Target, a HicB family antitoxin (possibly one domain) of a type II toxin-antitoxin system from Bacteroidota: MAKNTLQKESNSISLNVQVALFQEDGIWVAYCPALEVSSYGDDEHDAKNAFEEAIGIFLSETERKGTLEKYLLKLGWQLQQKPKPMYNQPHRSLQQNRRLLKKSPRIYNERIAIPVA

Starting antibody Fv: VH: EVQLVESGGALVQPGRSLRLSCAASGFTFSKYRMHWVRQAPGKGLEWVSGIKHDGDSIGYADSVKGRFTISRDNAKNSLYLQVNSLRAEDTALYYCVKQSGFSIPPLGGSMFTQYWGQGTLVTVSS VL: DIVMTQFPLSLPVTPGEPASISCRSSQSLSGSSGLIKVDWYLQKPGQSPQLLIYLASNRASGVPDRFSGSGSGTDFTLKISRVEAEDVGVYYCMQRHSPRTFGQGTRLEIK

Folding the sequences together gives this model.
């Protein structure tokens, strides 16, 4: 399984996270436990696309405000300095979230890179 | 910034046809479900039709079934509504609508967004 | 089609006072989770409609916390804890089942 990772390069930020996709009372939800970011849609595709939008906003706004790393650390992300600096979040949050697992979610990886000034 | 600009509304006689357009910018149009909503002068809102990202319609209001056809051209970032066999009750301002909903806790939580154009007016009169 | 019926259709209010707008659906819209496919819109004079509340109880981006939504089954309510002059306009409920349908609108005015 791919892991939850964030890597800052000189001109970009790259993020890879696991997302749980499920339906609750006819509403599709995409939820990222590693970041606590959610999105909603009328069908599966709408929820996934809204999630891509939400993650882009998350990265750009928290980087602009200088709060990204503080937020990651607050949620238990760990900085690995070698061989290159990388934040990672162990995938154990899904196994610990029994209520989410009861929804029988589909799991997929969201990968995004944004430029930074 | 998201922008939706409708066009193609006109004054026409009953039984005529028009093609309404909505030019979209500021987002990846090809990924989003789009809708047409209309409002007759001095009246409330009426959903008309919606279309999925890939061009499949999701339905029509009963009042327009068989007369209206929704479509999109993702290469041109454009949404269309073909309005045929127009009737006086089709007189309305026609809006193009996009919506997204998400929650981003470090930015204050819920960030549900919805965008409406300014509308294009169709008037059906003898 | 699901019919949405709003009450009242006209709502004169005094600034600073609370306001409550009701919407009733012709069929039950409830799920056990509390996520219900009902949205609320405000159309200010001369403007396009704007989303206030989505999925019965969630405020849209930029909507003040004096607005709240609630309801289940066939009965849904939009409340404004203290009405301000900028709240003037027509309020619509909408259900998101297919086809989507709006209530007939409630005109809120300052008296």

The site comprised a strand (Glu36 to Gly41), a helical surface (His45 to Thr62, with Tyr71) and acidic loops around Asp25 and Asp42. CDR-H3 lay between strand and helix, while the light chain reached Asp25, Ile27 and Asp42. Binder residues carry H: (heavy) or L: (light), target residues are unprefixed, and numbering is sequential along each chain. All structures and changes in binding were computed, not measured. Each mutant was made from, and compared with, the best design so far, called the parent sequence.

## Mutant 1

H:H53R replaced a CDR-H2 histidine that hydrogen-bonded to and lay against His45, and L:R96Y removed a CDR-L3 salt bridge to Asp42. The pair was predicted to be a large regression from the parent sequence. No reliable pose emerged, so the cause was unclear, although lost charge pairing may have contributed.

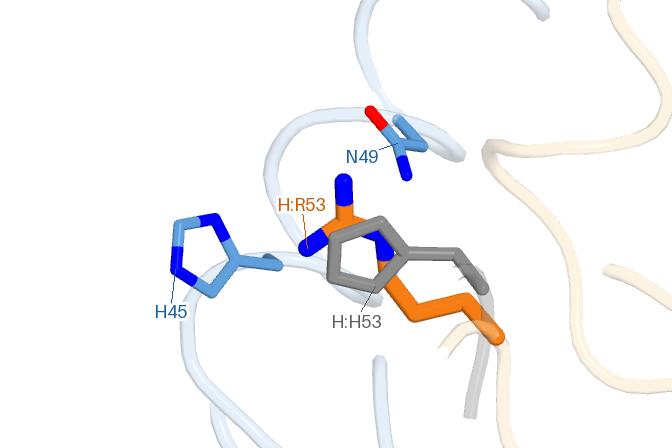
H:H53R near His45 and Asn49, with the old side chain gray, the new one orange and target residues blue. These views use one predicted model apiece and draw its polar contacts as dashes; the description keeps to bonds found in a majority of the models.

## Mutant 2

H:H53G removed the side chain facing His45, and H:P106L replaced a CDR-H3 proline resting on Phe58, Thr62 and Tyr71. This variant was predicted to bind far worse. Its placement was also uncertain, leaving no contacts to explain the loss.

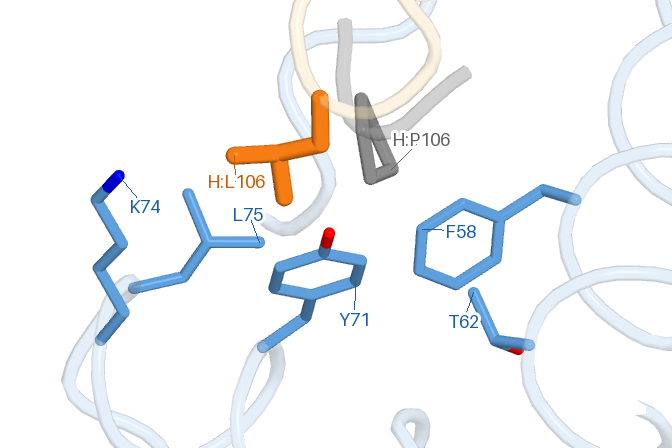
H:P106L near Phe58, Thr62, Tyr71, Lys74 and Leu75.

## Mutant 3

In CDR-H3, H:L107G removed a leucine touching Ile57 and Glu61, while H:G108F added a ring where there had been no stable contact. The mutant looked like an improvement in the model and became the parent sequence.

H:Gly107 made no lasting contact, but H:Phe108 settled against Phe58 and Glu61. The backbone bond with Tyr40 passed from H:Gly101 to H:Phe102, and hydrogen bonds formed from H:Ser103 to Ser39 and from H:Gln99 to Asp42. Glycine's flexibility may have let the loop realign while the ring covered exposed helix surface.

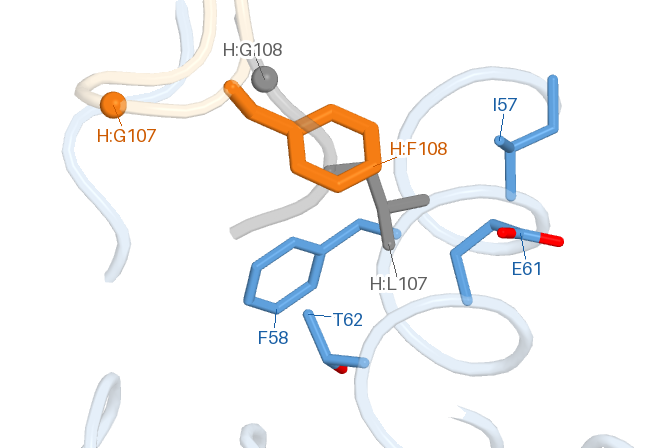
H:L107G and H:G108F near Ile57, Phe58, Glu61 and Thr62, with the parent overlaid on the new pose.

## Mutant 4

H:K98G and L:R100Q removed salt bridges from CDR-H3 to Glu53 and from CDR-L3 to Asp42, respectively. Relative to the parent sequence, they made a far poorer predicted binder. Neither replacement held a contact, and the pose moved, breaking the bridges to Asp43 while others formed to Asp42 and Asp46. One or both original charges probably anchored the binder on this acidic surface.

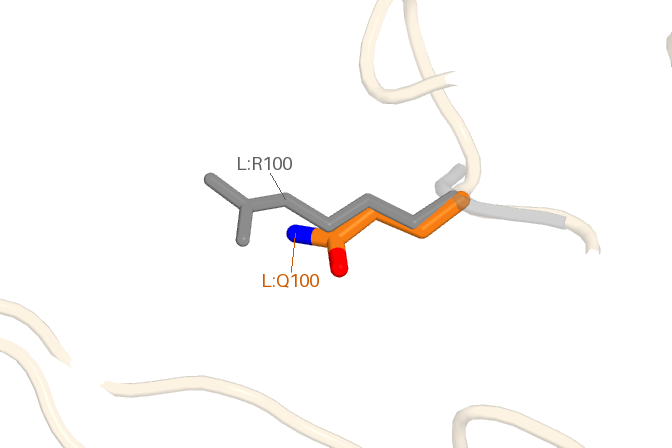
L:R100Q, with the parent overlaid on the new pose and no target residue near enough to draw.

## Mutant 5

H:F102K replaced a residue that lay against Tyr40 and paired with its backbone. H:S103F replaced a serine hydrogen-bonded to Ser39 and the Ala50 backbone. The computed verdict was detrimental. H:Lys102 lay against Ala54 and Ile57, and H:Phe103 took over the Ser38 backbone bond from H:Ile104. The ring may not have fitted the serine's niche, pushing the loop out of register.

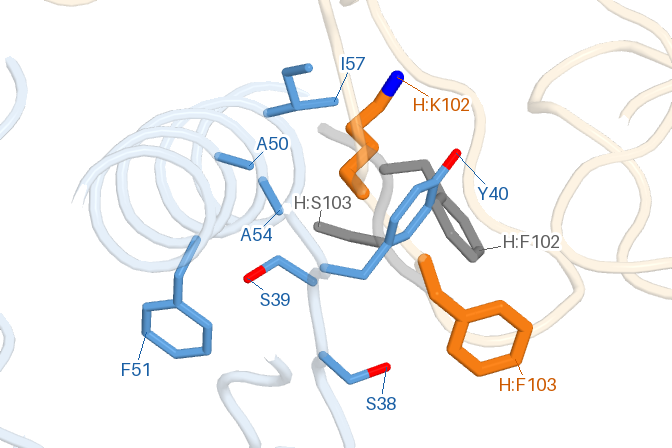
H:S103F and H:F102K near Ser38, Ser39, Tyr40, Ala50, Phe51, Ala54 and Ile57.

## Mutant 6

H:H53Y, H:S103L and H:P106V altered residues touching His45, Ser39 and Ala50, and Glu36, respectively. The modeled complex suggested much looser binding. H:Tyr53 still met His45, but H:Val106 lost contact. H:Leu103 took the Ser38 backbone bond, and H:Phe102 lost its bond with Tyr40. The recurring slip suggested that bulk at H:103 disturbed strand pairing, though no mutation was isolated.

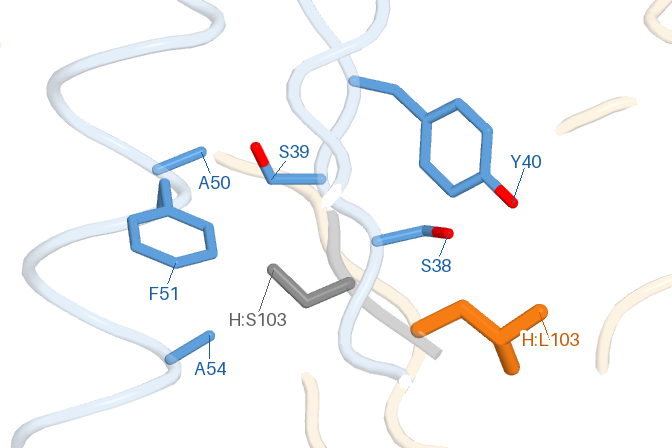
H:S103L near Ser38, Ser39, Tyr40, Ala50, Phe51 and Ala54.

## Mutant 7

H:P105I replaced a proline that only grazed Glu36 and Val37, and L:L35N replaced a CDR-L1 leucine lying on Ile27 and Tyr40. The pair was predicted to be a large improvement and was carried forward. H:Ile105 nestled against Val37 and Phe58, whereas L:Asn35 only brushed Asp25, Ile27 and Tyr40. A branched hydrocarbon filling the nonpolar space between strand and helix was the likelier explanation, but the mutations were not separated.

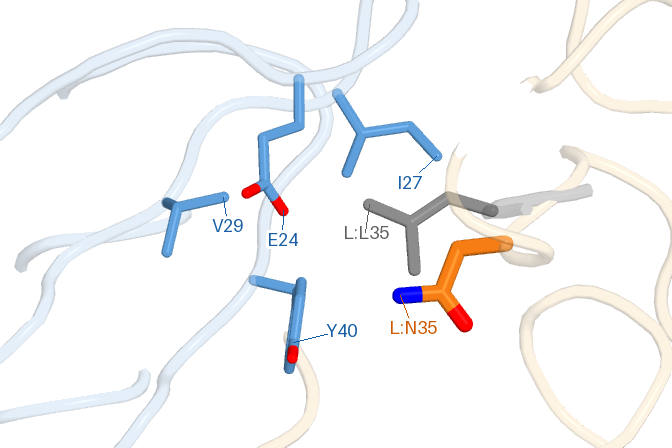
L:L35N near Glu24, Ile27, Val29 and Tyr40.

## Mutant 8

H:H53T shortened the residue against His45, and H:M111F replaced a CDR-H3 methionine touching Ala54 and Ile57. The variant was predicted to bind about as well and was not kept. H:Thr53 scarcely reached His45, while H:Phe111 retained the methionine's partners. Close contact with His45 therefore seemed dispensable, and H:111 appeared to accept another hydrophobic shape.

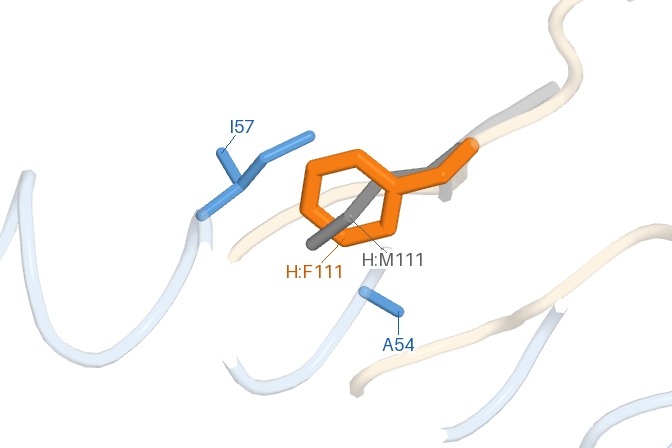
H:M111F near Ala54 and Ile57.

## Mutant 9

Three CDR-H3 mutations were combined: H:P106S against Glu36, H:M111I against Ala54 and Ile57, and H:F112N at a position without stable target contact. The mutant looked like a step forward in the prediction and became the parent sequence.

H:Ser106 formed a backbone hydrogen bond with Glu36, H:Ile111 kept the helix contacts, and H:Asn112 stayed off the target. Unlike proline, serine has a backbone NH, which may have extended the strand pairing. Leucine and valine also have one but appeared in poorer mutants, so a small polar side chain or the accompanying mutations may have mattered too.

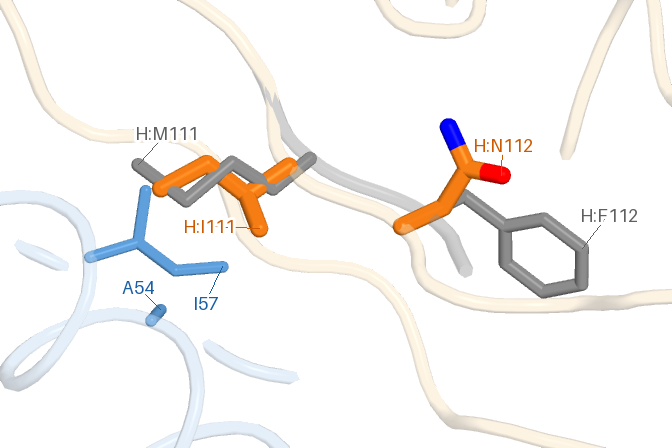
H:M111I and H:F112N near Ala54 and Ile57.

## Mutant 10

H:F102Y added a hydroxyl to the residue paired with the Tyr40 backbone, and H:S103R replaced the serine bonded to Ser39 and Ala50. Relative to the parent sequence, the result was a far poorer predicted binder. Both residues only skimmed the strand, and their hydrogen bonds disappeared. Arginine, like phenylalanine and leucine, was probably too large for H:103.

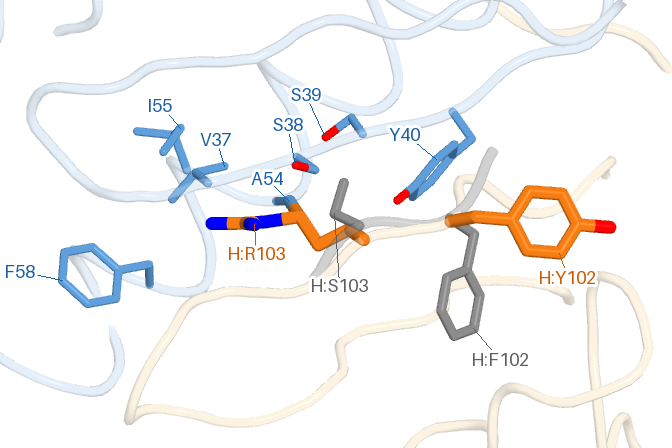
H:S103R and H:F102Y near Val37, Ser38, Ser39, Tyr40, Ala54, Ile55 and Phe58.

## Mutant 11

H:R33N removed CDR-H1 salt bridges to Asp43 and Asp46, and H:F108N replaced the ring contacting Phe58, Glu61, Thr62 and Tyr71. The computed verdict was inconsequential, and the parent sequence stayed. H:Asn33 hydrogen-bonded to Asp43, and H:Asn108 still touched Phe58 and Tyr71. New bonds to Asp46 from H:Gln99 and the H:Gly101 backbone may have offset the losses.

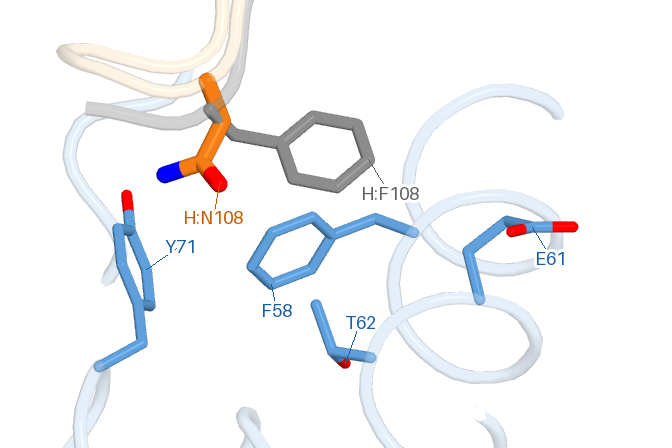
H:F108N near Phe58, Glu61, Thr62 and Tyr71.

## Mutant 12

H:R33Y replaced the same bridging arginine, and H:G107F replaced a glycine whose backbone bonded to Tyr71. The modeled complex suggested little change in binding, and neither was retained. H:Tyr33 hydrogen-bonded to Asp43 and lay against His45, while H:Phe107 reached Tyr71, Lys74 and Leu75. The added surface may merely have balanced lost polar contacts, including that of H:Ser100 with Glu53.

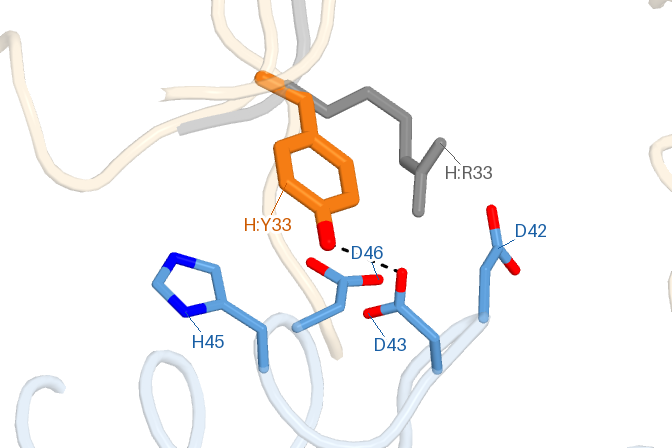
H:R33Y near Asp42, Asp43, His45 and Asp46.

## Mutant 13

H:Y32T replaced a CDR-H1 tyrosine that touched and hydrogen-bonded to Glu53. L:S32N replaced a CDR-L1 serine bonded to Asp25 through backbone and side chain. The prediction was essentially no change, so the parent sequence stood. H:Thr32 hardly reached Asn49 or Glu53, and L:Asn32 kept only the backbone bond. Both acids had other partners, which probably cushioned the losses.

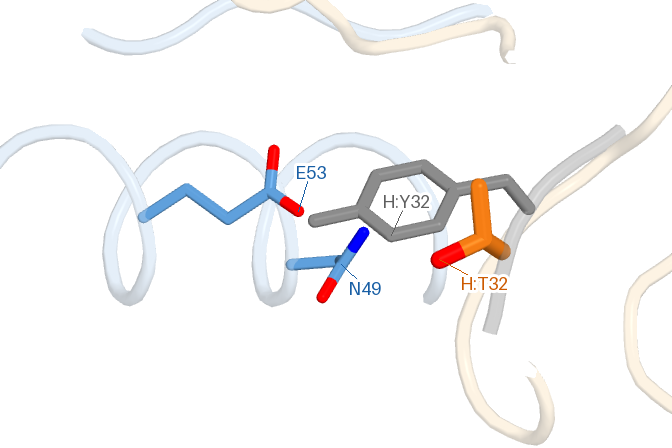
H:Y32T near Asn49 and Glu53.

## Mutant 14

L:G34R replaced a CDR-L1 glycine in marginal contact with Asp25, and L:Y54M replaced a framework tyrosine against Tyr40. The variant was predicted to bind about as well and was set aside. Neither new residue engaged the target, and L:Leu55 left Ile27. H:Phe102 regained side-chain contact with Tyr40, perhaps compensating.

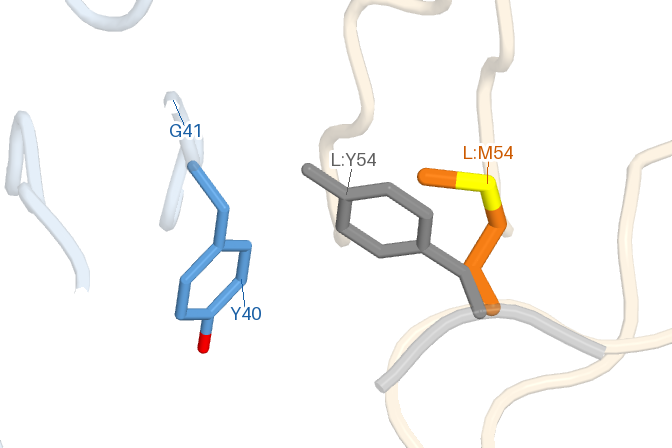
L:Y54M near Tyr40 and Gly41.

## Mutant 15

H:T113N altered a CDR-H3 hydrogen-bond partner of Glu53, and L:L55M altered a CDR-L2 leucine covering Ile27 and Tyr40. The mutant looked equivalent in the model and was not adopted. Both replacements reproduced the old contacts, probably because one remained a hydrogen-bond donor and the other remained hydrophobic.

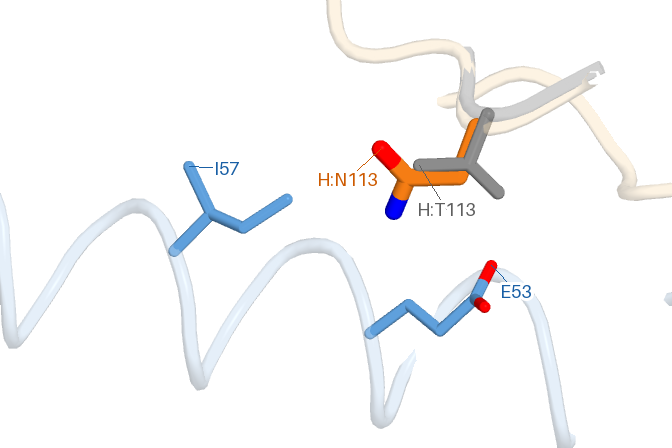
H:T113N near Glu53 and Ile57.

## Mutant 16

H:Q99K replaced the CDR-H3 glutamine bonded to Asp42, and L:G34R again replaced the glycine beside Asp25. Relative to the parent sequence, they made a comparable predicted binder and were dropped. Neither side chain found a stable partner, suggesting that positive charge added little without the geometry for a salt bridge.

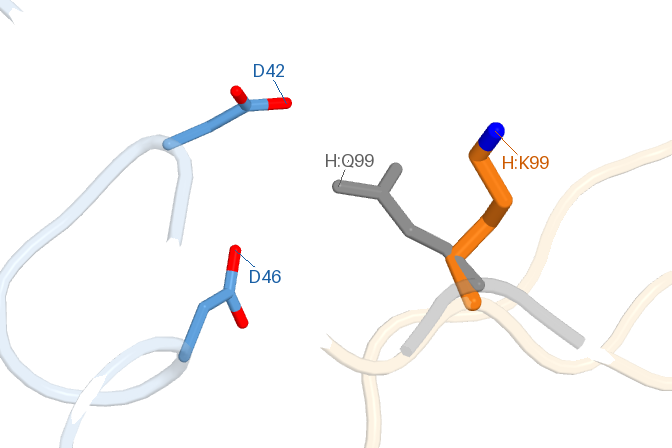
H:Q99K near Asp42 and Asp46.

## Mutant 17

H:R33K exchanged the residue bridging Asp43 and Asp46, and H:F102Y again altered the backbone partner of Tyr40. The computed verdict was neutral, and the parent sequence remained. H:Lys33 kept the salt bridges and H:Tyr102 kept the backbone bond. This tolerance of tyrosine pointed to H:S103R as the main cause of the loss in mutant 10.

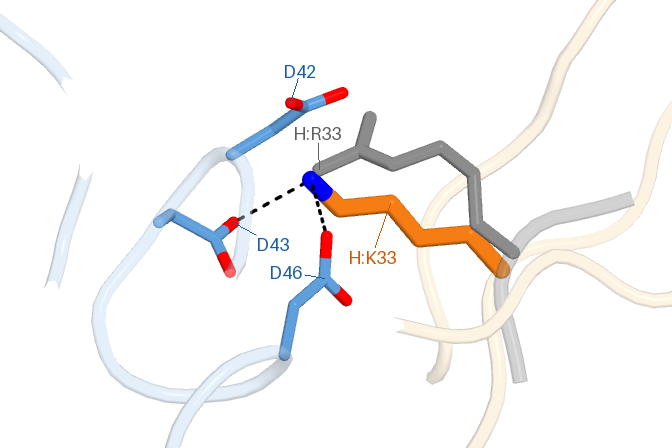
H:R33K near Asp42, Asp43 and Asp46.

## Final design and target preferences

Mutant 9 was best overall, with a confidently modeled interface and far better predicted binding than the start. It carried H:P105I, H:P106S, H:L107G, H:G108F, H:M111I, H:F112N and L:L35N.

Final sequence: VH: EVQLVESGGALVQPGRSLRLSCAASGFTFSKYRMHWVRQAPGKGLEWVSGIKHDGDSIGYADSVKGRFTISRDNAKNSLYLQVNSLRAEDTALYYCVKQSGFSIISGFGSINTQYWGQGTLVTVSS VL: DIVMTQFPLSLPVTPGEPASISCRSSQSLSGSSGNIKVDWYLQKPGQSPQLLIYLASNRASGVPDRFSGSGSGTDFTLKISRVEAEDVGVYYCMQRHSPRTFGQGTRLEIK

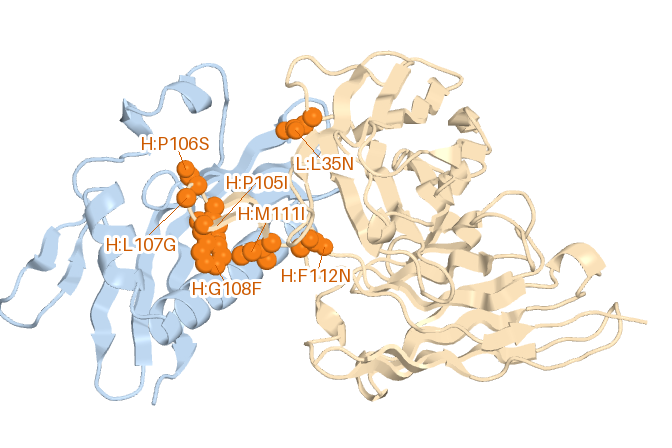
The final complex, with the target pale blue, the binder pale orange and side chains differing from the start as orange spheres.

The predictions favored a CDR-H3 paired with the target strand, through backbone bonds from H:102 to Tyr40, H:104 to Ser38 and H:106 to Glu36. They favored serine at H:103 and H:106, a branched hydrophobe at H:105 against Val37, Ala54 and Phe58, and a hydrophobe at H:111 against Ala54 and Ile57. Phenylalanine at H:108 covered the surface around Phe58, although asparagine was tolerated in one combination.

Around this core, the predictions favored retaining H:Lys98 at Glu53 and L:Arg96 and L:Arg100 at Asp42, though none was tested alone. H:33 accepted charged or neutral hydrogen-bond donors to Asp43, and the contacts at H:32, H:113, L:32, L:54 and L:55 tolerated the substitutions tried. The changes to avoid were bulk at H:103, disruption of the strand pairing and removal of the anchoring charges, while extra positive charge without a partner brought no predicted gain.